# Shaping a minibinder against a starvation-inducible protein

Let's begin with the surface our binder covers, a patch of strands and loops on a starvation-inducible protein from Nitrospirota. Leucine, valine and phenylalanine offer hydrophobic packing here, alongside charged arginine, lysine and glutamate.

Here is the target: MKTFLFLAGFMLLINGCSYAVSRDLVAQSDKSITLQQIQADPARLAGTTVILGGEIIAIRVAKQGTLIEVLERPLDLWGKPKRTVQSGGRFLLLHSRALDTIVFTPGREITAAAQVKGTFEKGLTGEEIEHPLLVTRELKLWERERAADRPIWWDPLHDPHAQPRRE

And here is our starting minibinder, 75 residues long: NDPGFDLPNFLLTNELRKKAKKIKKIAEEKGSEEAERLYKAAYATIEISKKLDPDTASIILDRAIAIAEAFLASQ

Predicted complex (target, then binder):
């Protein structure tokens, strides 16, 4: 009985880690669709929910919502972008709420459950590369890397899970 | 974080730019003066809209989009 309870408790701890977005949105997403496929024919895939993530390149905020340009990265088992894997390109996220640009800054990592909407065009002369445009259904901001990259005093709004020890 | 940034009008400029690109292709393929005038007017409208208040910008952008759509539908 006690040994069985310990194993059940251990399994719950292992399974207590959550994926980047809700289970319902994961179930609604088409995991076979890649960013490259969206880039190739965004109109055909319009309305499809996918899970994409990467590094914030730029962010523009208005009272009506937020536009985020993202450098795509493949996701790990938890839905976190893999920094060391080659990017699949760029995409734009349209988020319905104004995000805090002190929190959502270039270089931060995000993961979104998002619906394919279309493309975003740029330029008046010569053609520019179209970027896929998706509308967020859920958005996760990943916590910054630990203090190995920054002085101990750099973030008074510090992630409560980060270790207080500094090098 | 741009206090002058209006997201709805930014999306309208994207719509107008996509239509202007299609009209530009028609102008180049067929030598159409009408198409050339229209895509150039569309791009000028985008630039002018950046200098206007959001409500006025929305009006000129919506009108330019409607004109571009009517032209494309006639092709």
């Amino acid at each position: 009985m006690k040994t069985f309870l310990f194993l059940a408790g251990f399994m719950l701890l292992i399974n207590g880690c959550s994926y980047a977005v809700s289970r319902d949105l994961v179930a609604q997403s088409d995991k076979s669709i890649t960013l490259q496929q969206i880039q190739a024919d965004p109109a055909r895939l319009a309305g499809t929910t996918v899970i994409l993530g990467g590094e914030i390149i730029a962010i523009r905020v208005a009272k009506q919502g937020t536009l985020i340009e993202v450098l795509e990265r493949p996701l790990d088992l938890w839905g976190k972008p893999k920094r060391t894997v080659q990017s699949g390109g760029r995409f734009l996220l349209l988020h319905s709420r104004a995000l805090d640009t002190i929190v959502f800054t270039p270089g931060r990592e995000i993961t979104a459950a998002a619906q394919v909407k279309g493309t975003f065009e740029k330029g008046l002369t010569g053609e520019e590369i179209e970027h896929p445009l998706l509308v967020t259904r859920e958005l996760k901001l990943w916590e910054r890397e630990r203090a190995a990259d920054r002085p101990i005093w750099w973030d008074p709004l510090h992630d409560p899970h980060a270790q207080p020890r500094r090098e | 974080n741009d206090p002058g940034f209006d997201l709805p009008n930014f999306l309208l400029t994207n719509e107008l730019r996509k239509k202007a690109k299609k009209i530009k292709k028609i102008a180049e393929e067929k030598g159409s003066e009408e198409a050339e005038r229209l895509y150039k007017a569309a791009y000028a409208t985008i630039e002018i809209s950046k200098k206007l208040d959001p409500d006025t910008a929305s009006i000129i952008l919506d009108r330019a989009i409607a004109i571009a759509e009517a032209f494309l539908a006639s092709q």

Every structure and binding effect we discuss is predicted by computation, not measured in a laboratory.

The binder's opening loop lies along target residues 59 to 64. Its first helix covers target L67, L94 and F120, and reaches target E121 and K122. We compare each mutant with the parent sequence, meaning the best design so far.

## N to T at position 1

Binder N1, at the tip of the opening loop, only grazes target I59. With threonine there, predicted affinity is essentially unchanged, and we keep the parent sequence. T1 rests against target V61 and A62, but such a small side chain may bury too little to matter.

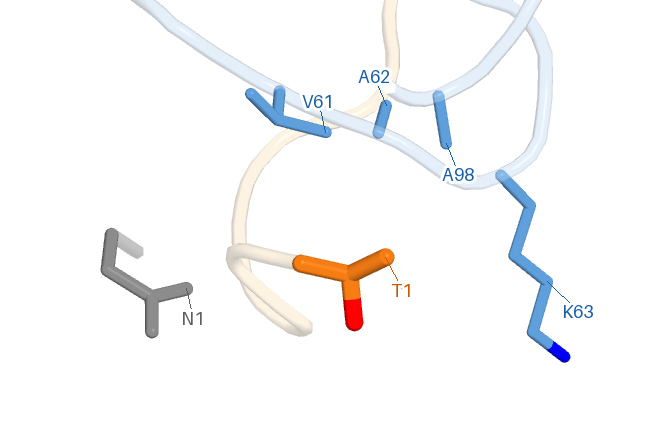
N to T at position 1, overlaid near target V61 and A62, with the old side chain gray, the new one orange and target residues blue. Only one of the repeated predictions is pictured each time, with dashes for its possible hydrogen bonds; the description keeps to bonds found in a majority of the models.

## E to D at position 47

Binder E47, in the second helix, has no lasting contact with the target. The calculation is about indifferent to shortening it, so E47 stays. Aspartate keeps the charge and likewise finds no partner.

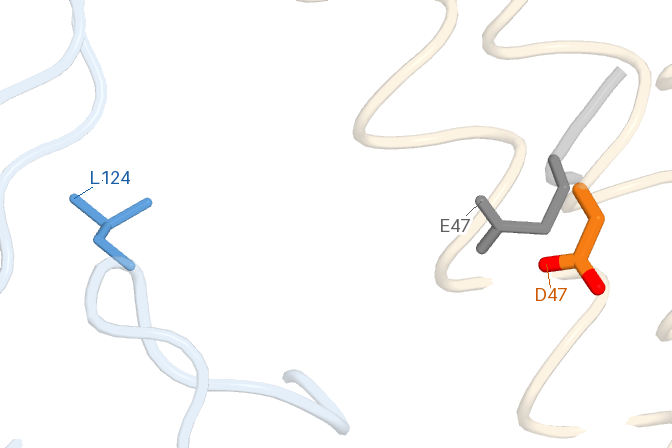
E to D at position 47, with target L124.

## D to Y at position 6, F to R at 10, K to R at 21, E to D at 47

Binder D6 hydrogen-bonds to target Q64, F10 lies against target L67 and F120, and K21 forms a salt bridge with target E121. Binder E47 has no partner.

The modelled interface deteriorates, and the mutant has no reliable placement. A charged arginine facing hydrophobic residues is a plausible cause, though we cannot separate the mutations.

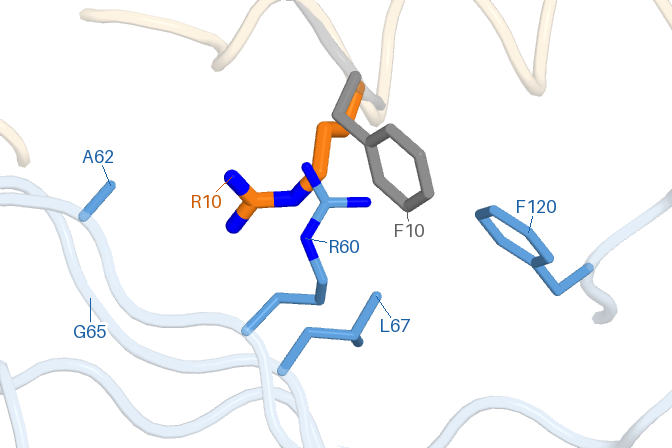
F to R at position 10, overlaid on the parent pose near target L67 and F120.

## N to Y at position 1, I to L at 23

Binder N1 brushes target I59, while I23, in the first helix, makes no steady target contact. Predicted affinity rises, and this mutant becomes the parent sequence.

Y1 spreads across target V61, A62 and K63, whereas binder L23 stays out of the interface. The broad aromatic ring is the likelier contributor, although it is not tested alone.

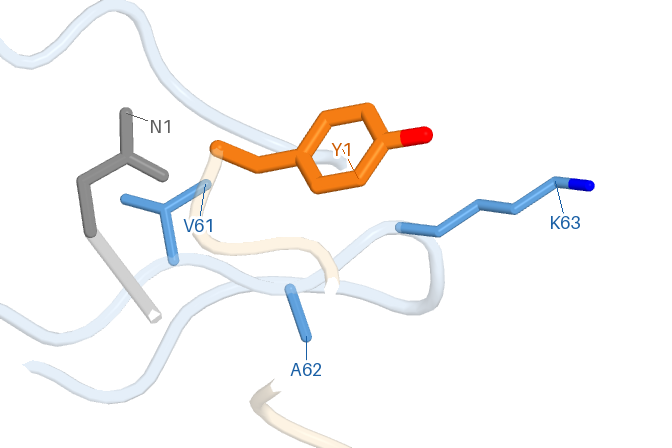
N to Y at position 1, overlaid beside target V61, A62 and K63.

## F to I at position 10

The ring of binder F10 spans target L67 and F120. Isoleucine is expected to hurt, so we leave it behind. I10 reaches only target F120, perhaps because its branched shape fits poorly. New contacts from binder F5 to target L67 and binder K18 to target T119 apparently do not compensate.

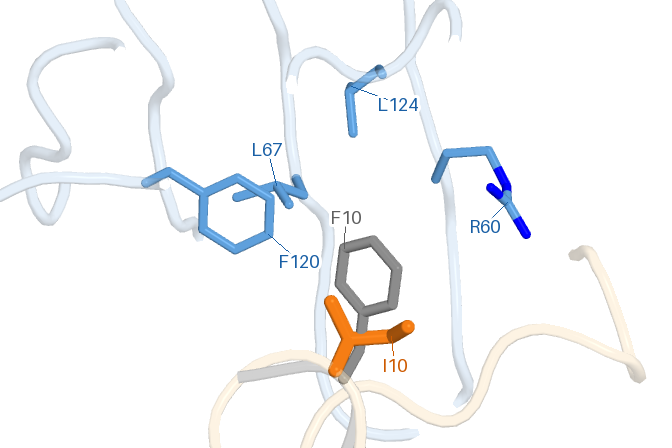
F to I at position 10, with target L67 and F120.

## Y to L at position 1, R to M at 17

Binder Y1 covers target V61, A62 and K63. In the first helix, R17 leans on target E121, close to the like charge of target K122.

The calculation disfavors this pair. L1 loses target V61, while M17 still meets target E121. Lost ring packing may outweigh any relief from charge repulsion.

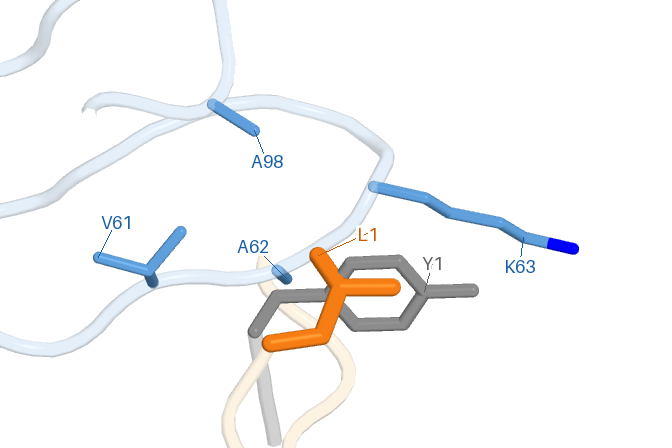
Y to L at position 1, with target V61, A62 and K63.

## D to S at position 2, F to A at 10, R to M at 17, S to D at 32

Binder D2 makes a salt bridge to target R60 and a backbone hydrogen bond with target V61. F10 covers target L67 and F120, R17 touches target E121, and binder S32 sits in a loop without a partner.

The modelled interface improves, and we carry all four mutations forward.

S2 lies against target R60, keeps the backbone bond, and adds a hydrogen bond to the backbone of target V61. Binder A10 scarcely reaches the target, but binder F5 and L7 now meet target L67. M17 rests on target E121 and K122. A better anchored loop, repacking around alanine and reduced repulsion could each contribute.

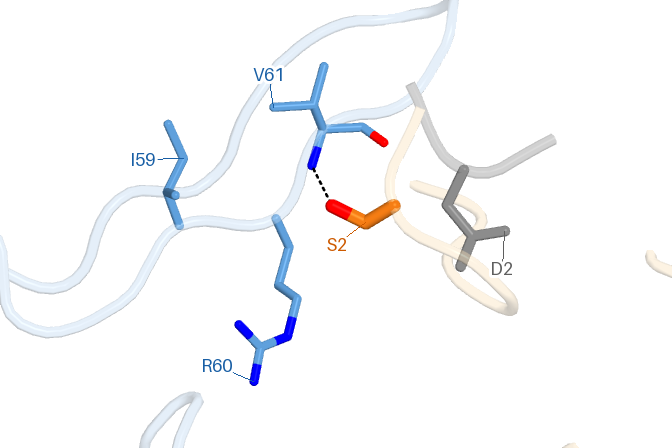
D to S at position 2, with target R60 and V61.

## K to R at position 18

Binder K18, in the first helix, touches target T119 and E121 and hydrogen-bonds to the backbone of T119. Predicted affinity falls sharply, and no dependable pose emerges. Since the charge is preserved, the bulkier, flat tip of arginine may be unsuited to that backbone contact.

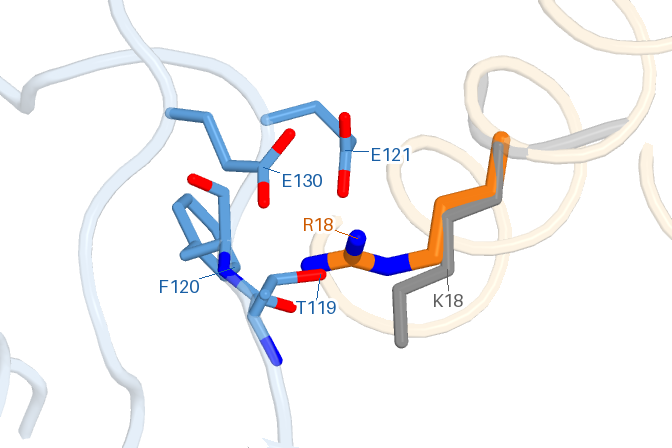
K to R at position 18, overlaid on the parent pose near target T119 and E121.

## Y to L at position 1, D to S at 53

Binder Y1 lies across target V61, A62 and K63, while the binder's loop residue D53 has no steady partner. This mutant is strongly disfavored by the calculation, which cannot settle its placement. We might suspect the missing ring, but this pair cannot establish that.

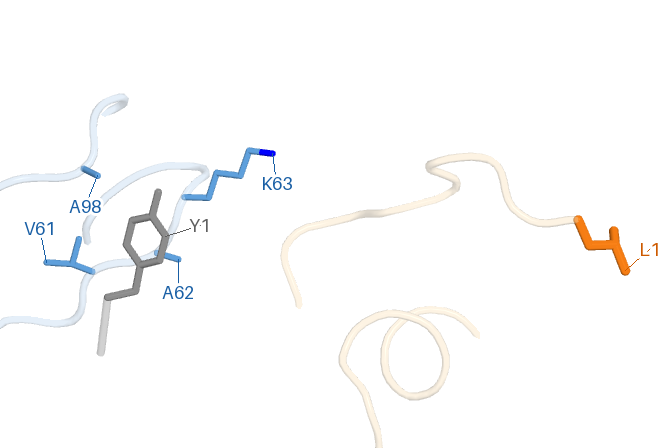
Y to L at position 1, overlaid on the parent pose near target V61, A62 and K63.

## Y to N at position 1, S to D at 2

Here the starting residues replace binder Y1, which covers target V61 through K63, and S2, which bonds to the backbone of target V61. Predicted affinity falls, so the parent sequence stands.

D2 regains its salt bridge to target R60 but lacks serine's extra hydrogen bond. N1 only skims target V61, and binder F5 loses target L67. The salt bridge seems insufficient to repay these losses.

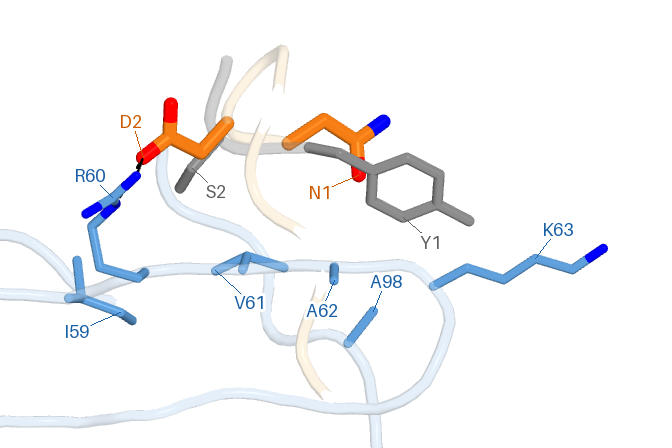
Y to N at position 1 and S to D at 2, with target R60, V61 and A62.

## S to R at position 2, F to W at 5

Binder S2 contacts target R60 and V61, and F5 nestles among target R60, V61, A62 and L67. The modelled interface deteriorates badly, leaving no trustworthy contacts to read. Arginine may repel target R60, and tryptophan may be too large for its site.

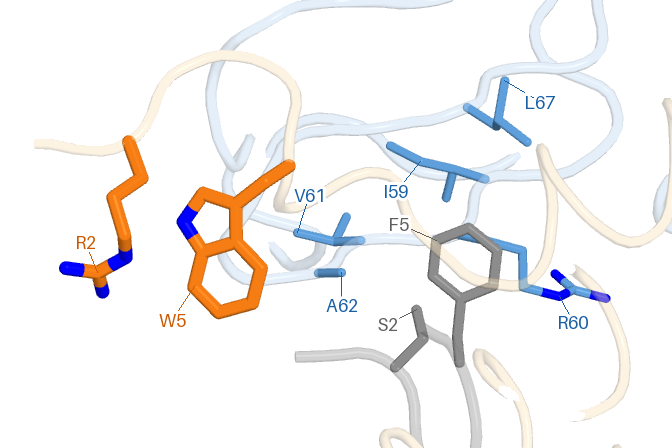
S to R at position 2 and F to W at 5, overlaid on the parent pose near target R60 and L67.

## P to N at position 8, L to A at 11, K to R at 18 and 21

Along the binder's first helix, P8 touches target Q64, L11 grazes target L94 and F120, K18 bonds to target T119, and K21 pairs with target E121.

Together these mutations are expected to hurt greatly, and the pose becomes uncertain. Arginine at binder position 18 is strongly disfavored alone, so we learn little about the others.

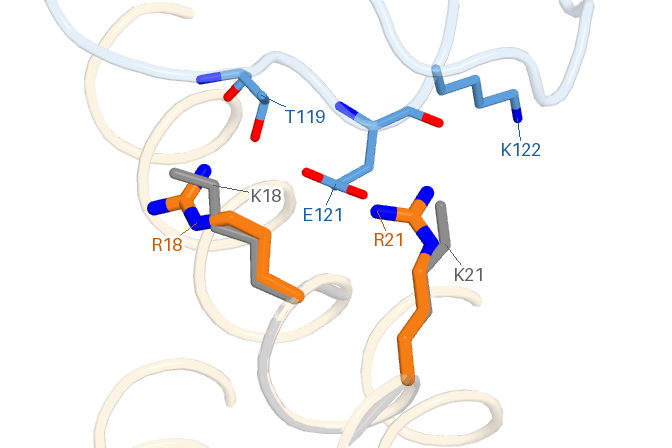
K to R at positions 18 and 21, overlaid on the parent pose near target T119 and E121.

## Y to L at position 1

Now only binder Y1 changes, with its contacts to target V61, A62 and K63. Predicted affinity falls steeply, with no convincing bound arrangement. This isolates the mutation: in this parent sequence, leucine cannot replace tyrosine, probably because a flat ring covers that stretch better.

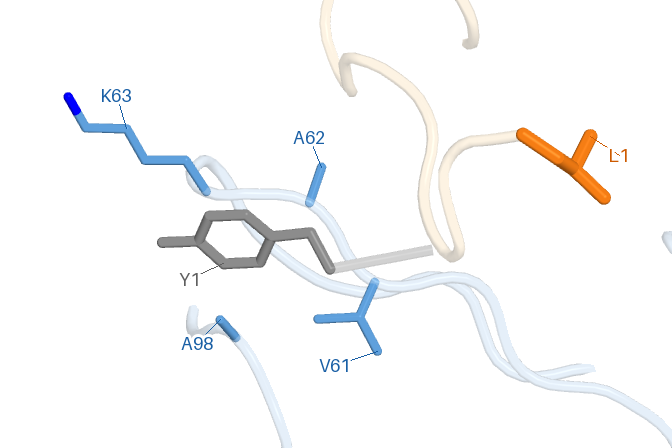
Y to L at position 1, superimposed on the parent pose beside target V61, A62 and K63.

## A to L at position 10

Binder A10 is only just within reach of target L67 and F120. The calculation heavily disfavors leucine and gives no secure pose. Size alone is an incomplete explanation, since earlier designs accommodate phenylalanine. A branched side chain may fit poorly, especially with binder F5 and L7 now against target L67.

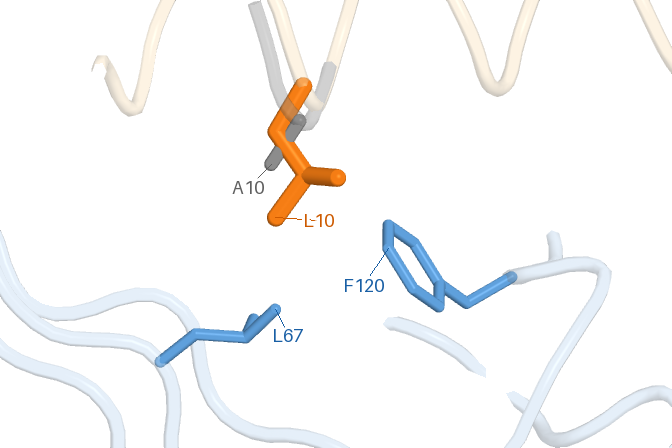
A to L at position 10, with target L67 and F120.

## Y to H at position 1, F to Q at 5, L to S at 7, K to I at 18

Binder Y1 and F5 share target V61 and A62, L7 covers target Q64, G65, L67 and L94, and K18 bonds to target T119.

The modelled interface deteriorates severely, and the binder's placement is unresolved. Polar replacements probably weaken the hydrophobic packing, and an isoleucine side chain cannot donate lysine's hydrogen bond.

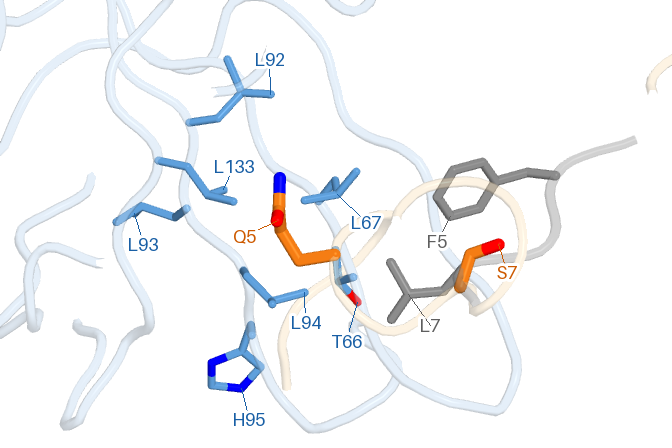
L to S at position 7 and F to Q at 5, overlaid on the parent pose near target L67 and L94.

## F to L at position 5, A to G at 10, L to P at 11, K to E at 18

Binder F5 contacts target R60 through A62 and L67. Binder A10 and L11 touch the target lightly, while K18 meets target T119 and E121.

We see a large fall in predicted affinity, without a credible pose. Glycine and proline may destabilize the first helix, and glutamate may repel target E121, but the individual effects are unknown.

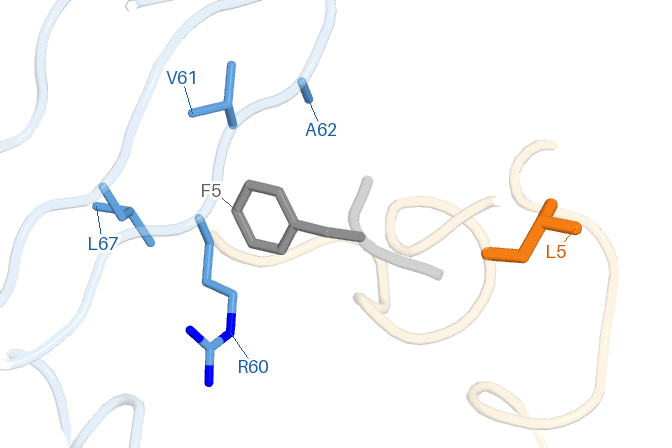
F to L at position 5, overlaid on the parent pose near target R60, V61, A62 and L67.

## K to E at position 50

Binder K50, in the second helix, holds its positive charge near target K122. Reversing that charge is expected to help, and this mutant becomes the parent sequence.

E50 itself makes no steady contact. Instead, target E128 gains packing from binder M17, a salt bridge from binder K21 and a hydrogen bond from binder Y43. Removing repulsion plausibly lets this target loop settle against both helices.

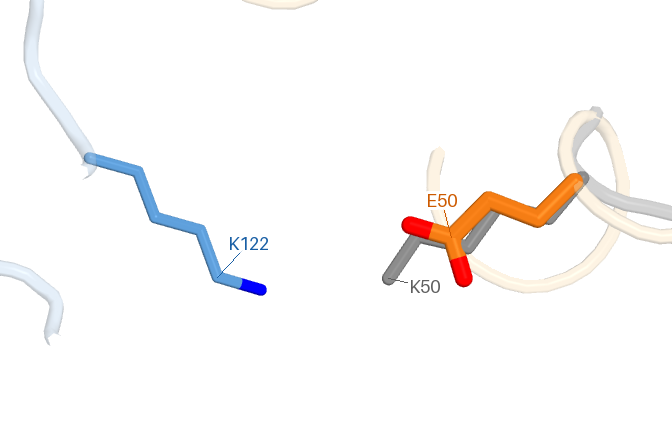
K to E at position 50, with target K122.

## D to E at position 6, L to A at 7, L to V at 11, Y to F at 43

Binder D6 brushes target Q64, L7 spans target Q64, G65, L67 and L94, L11 meets target L94, and Y43 bonds to target E128.

The combination is strongly disfavored by the calculation, and its contacts cannot be assigned reliably. Smaller side chains may uncover target L94, and phenylalanine lacks the hydroxyl that reaches target E128.

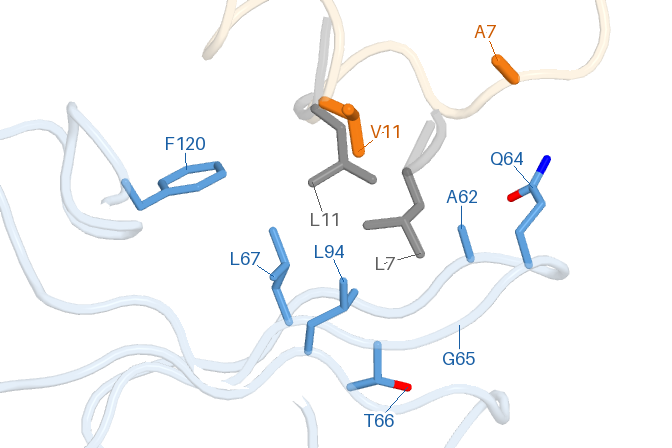
L to A at position 7 and L to V at 11, overlaid on the parent pose near target L67 and L94.

## The mutations carried forward

Our best design carries Y1, S2, A10, M17, L23, D32 and E50. The calculation favors it far above the start and models its interface with confidence.

Here is its sequence: YSPGFDLPNALLTNELMKKAKKLKKIAEEKGDEEAERLYKAAYATIEISEKLDPDTASIILDRAIAIAEAFLASQ

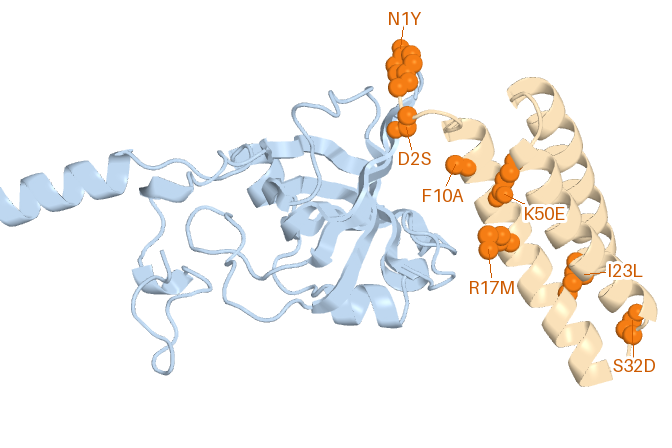
The whole final complex, with the target pale blue, the binder pale orange and side chains that differ from the start as orange spheres.

So what does this target want? Along target R60 to K63, the predictions favor a binder loop with tyrosine at 1, a small hydrogen-bonding serine at 2 and phenylalanine at 5. Over target L67 and L94, they favor keeping binder leucines 7 and 11, with alanine nearby at 10. The evidence at positions 2, 5, 7 and 11 comes only from combined mutations.

Farther along, the favored design bonds to the target backbone through binder K18 and N14, the latter never varied. Binder M17 supplies uncharged packing, K21 pairs with target E121 and E128, and Y43 offers target E128 a hydroxyl.

The predictions argue against positive charge near target K122, leucine at binder position 1, leucine or isoleucine at 10, and arginine at 18. On this surface, even a mutation that preserves charge or hydrophobic character can cost much of the predicted affinity.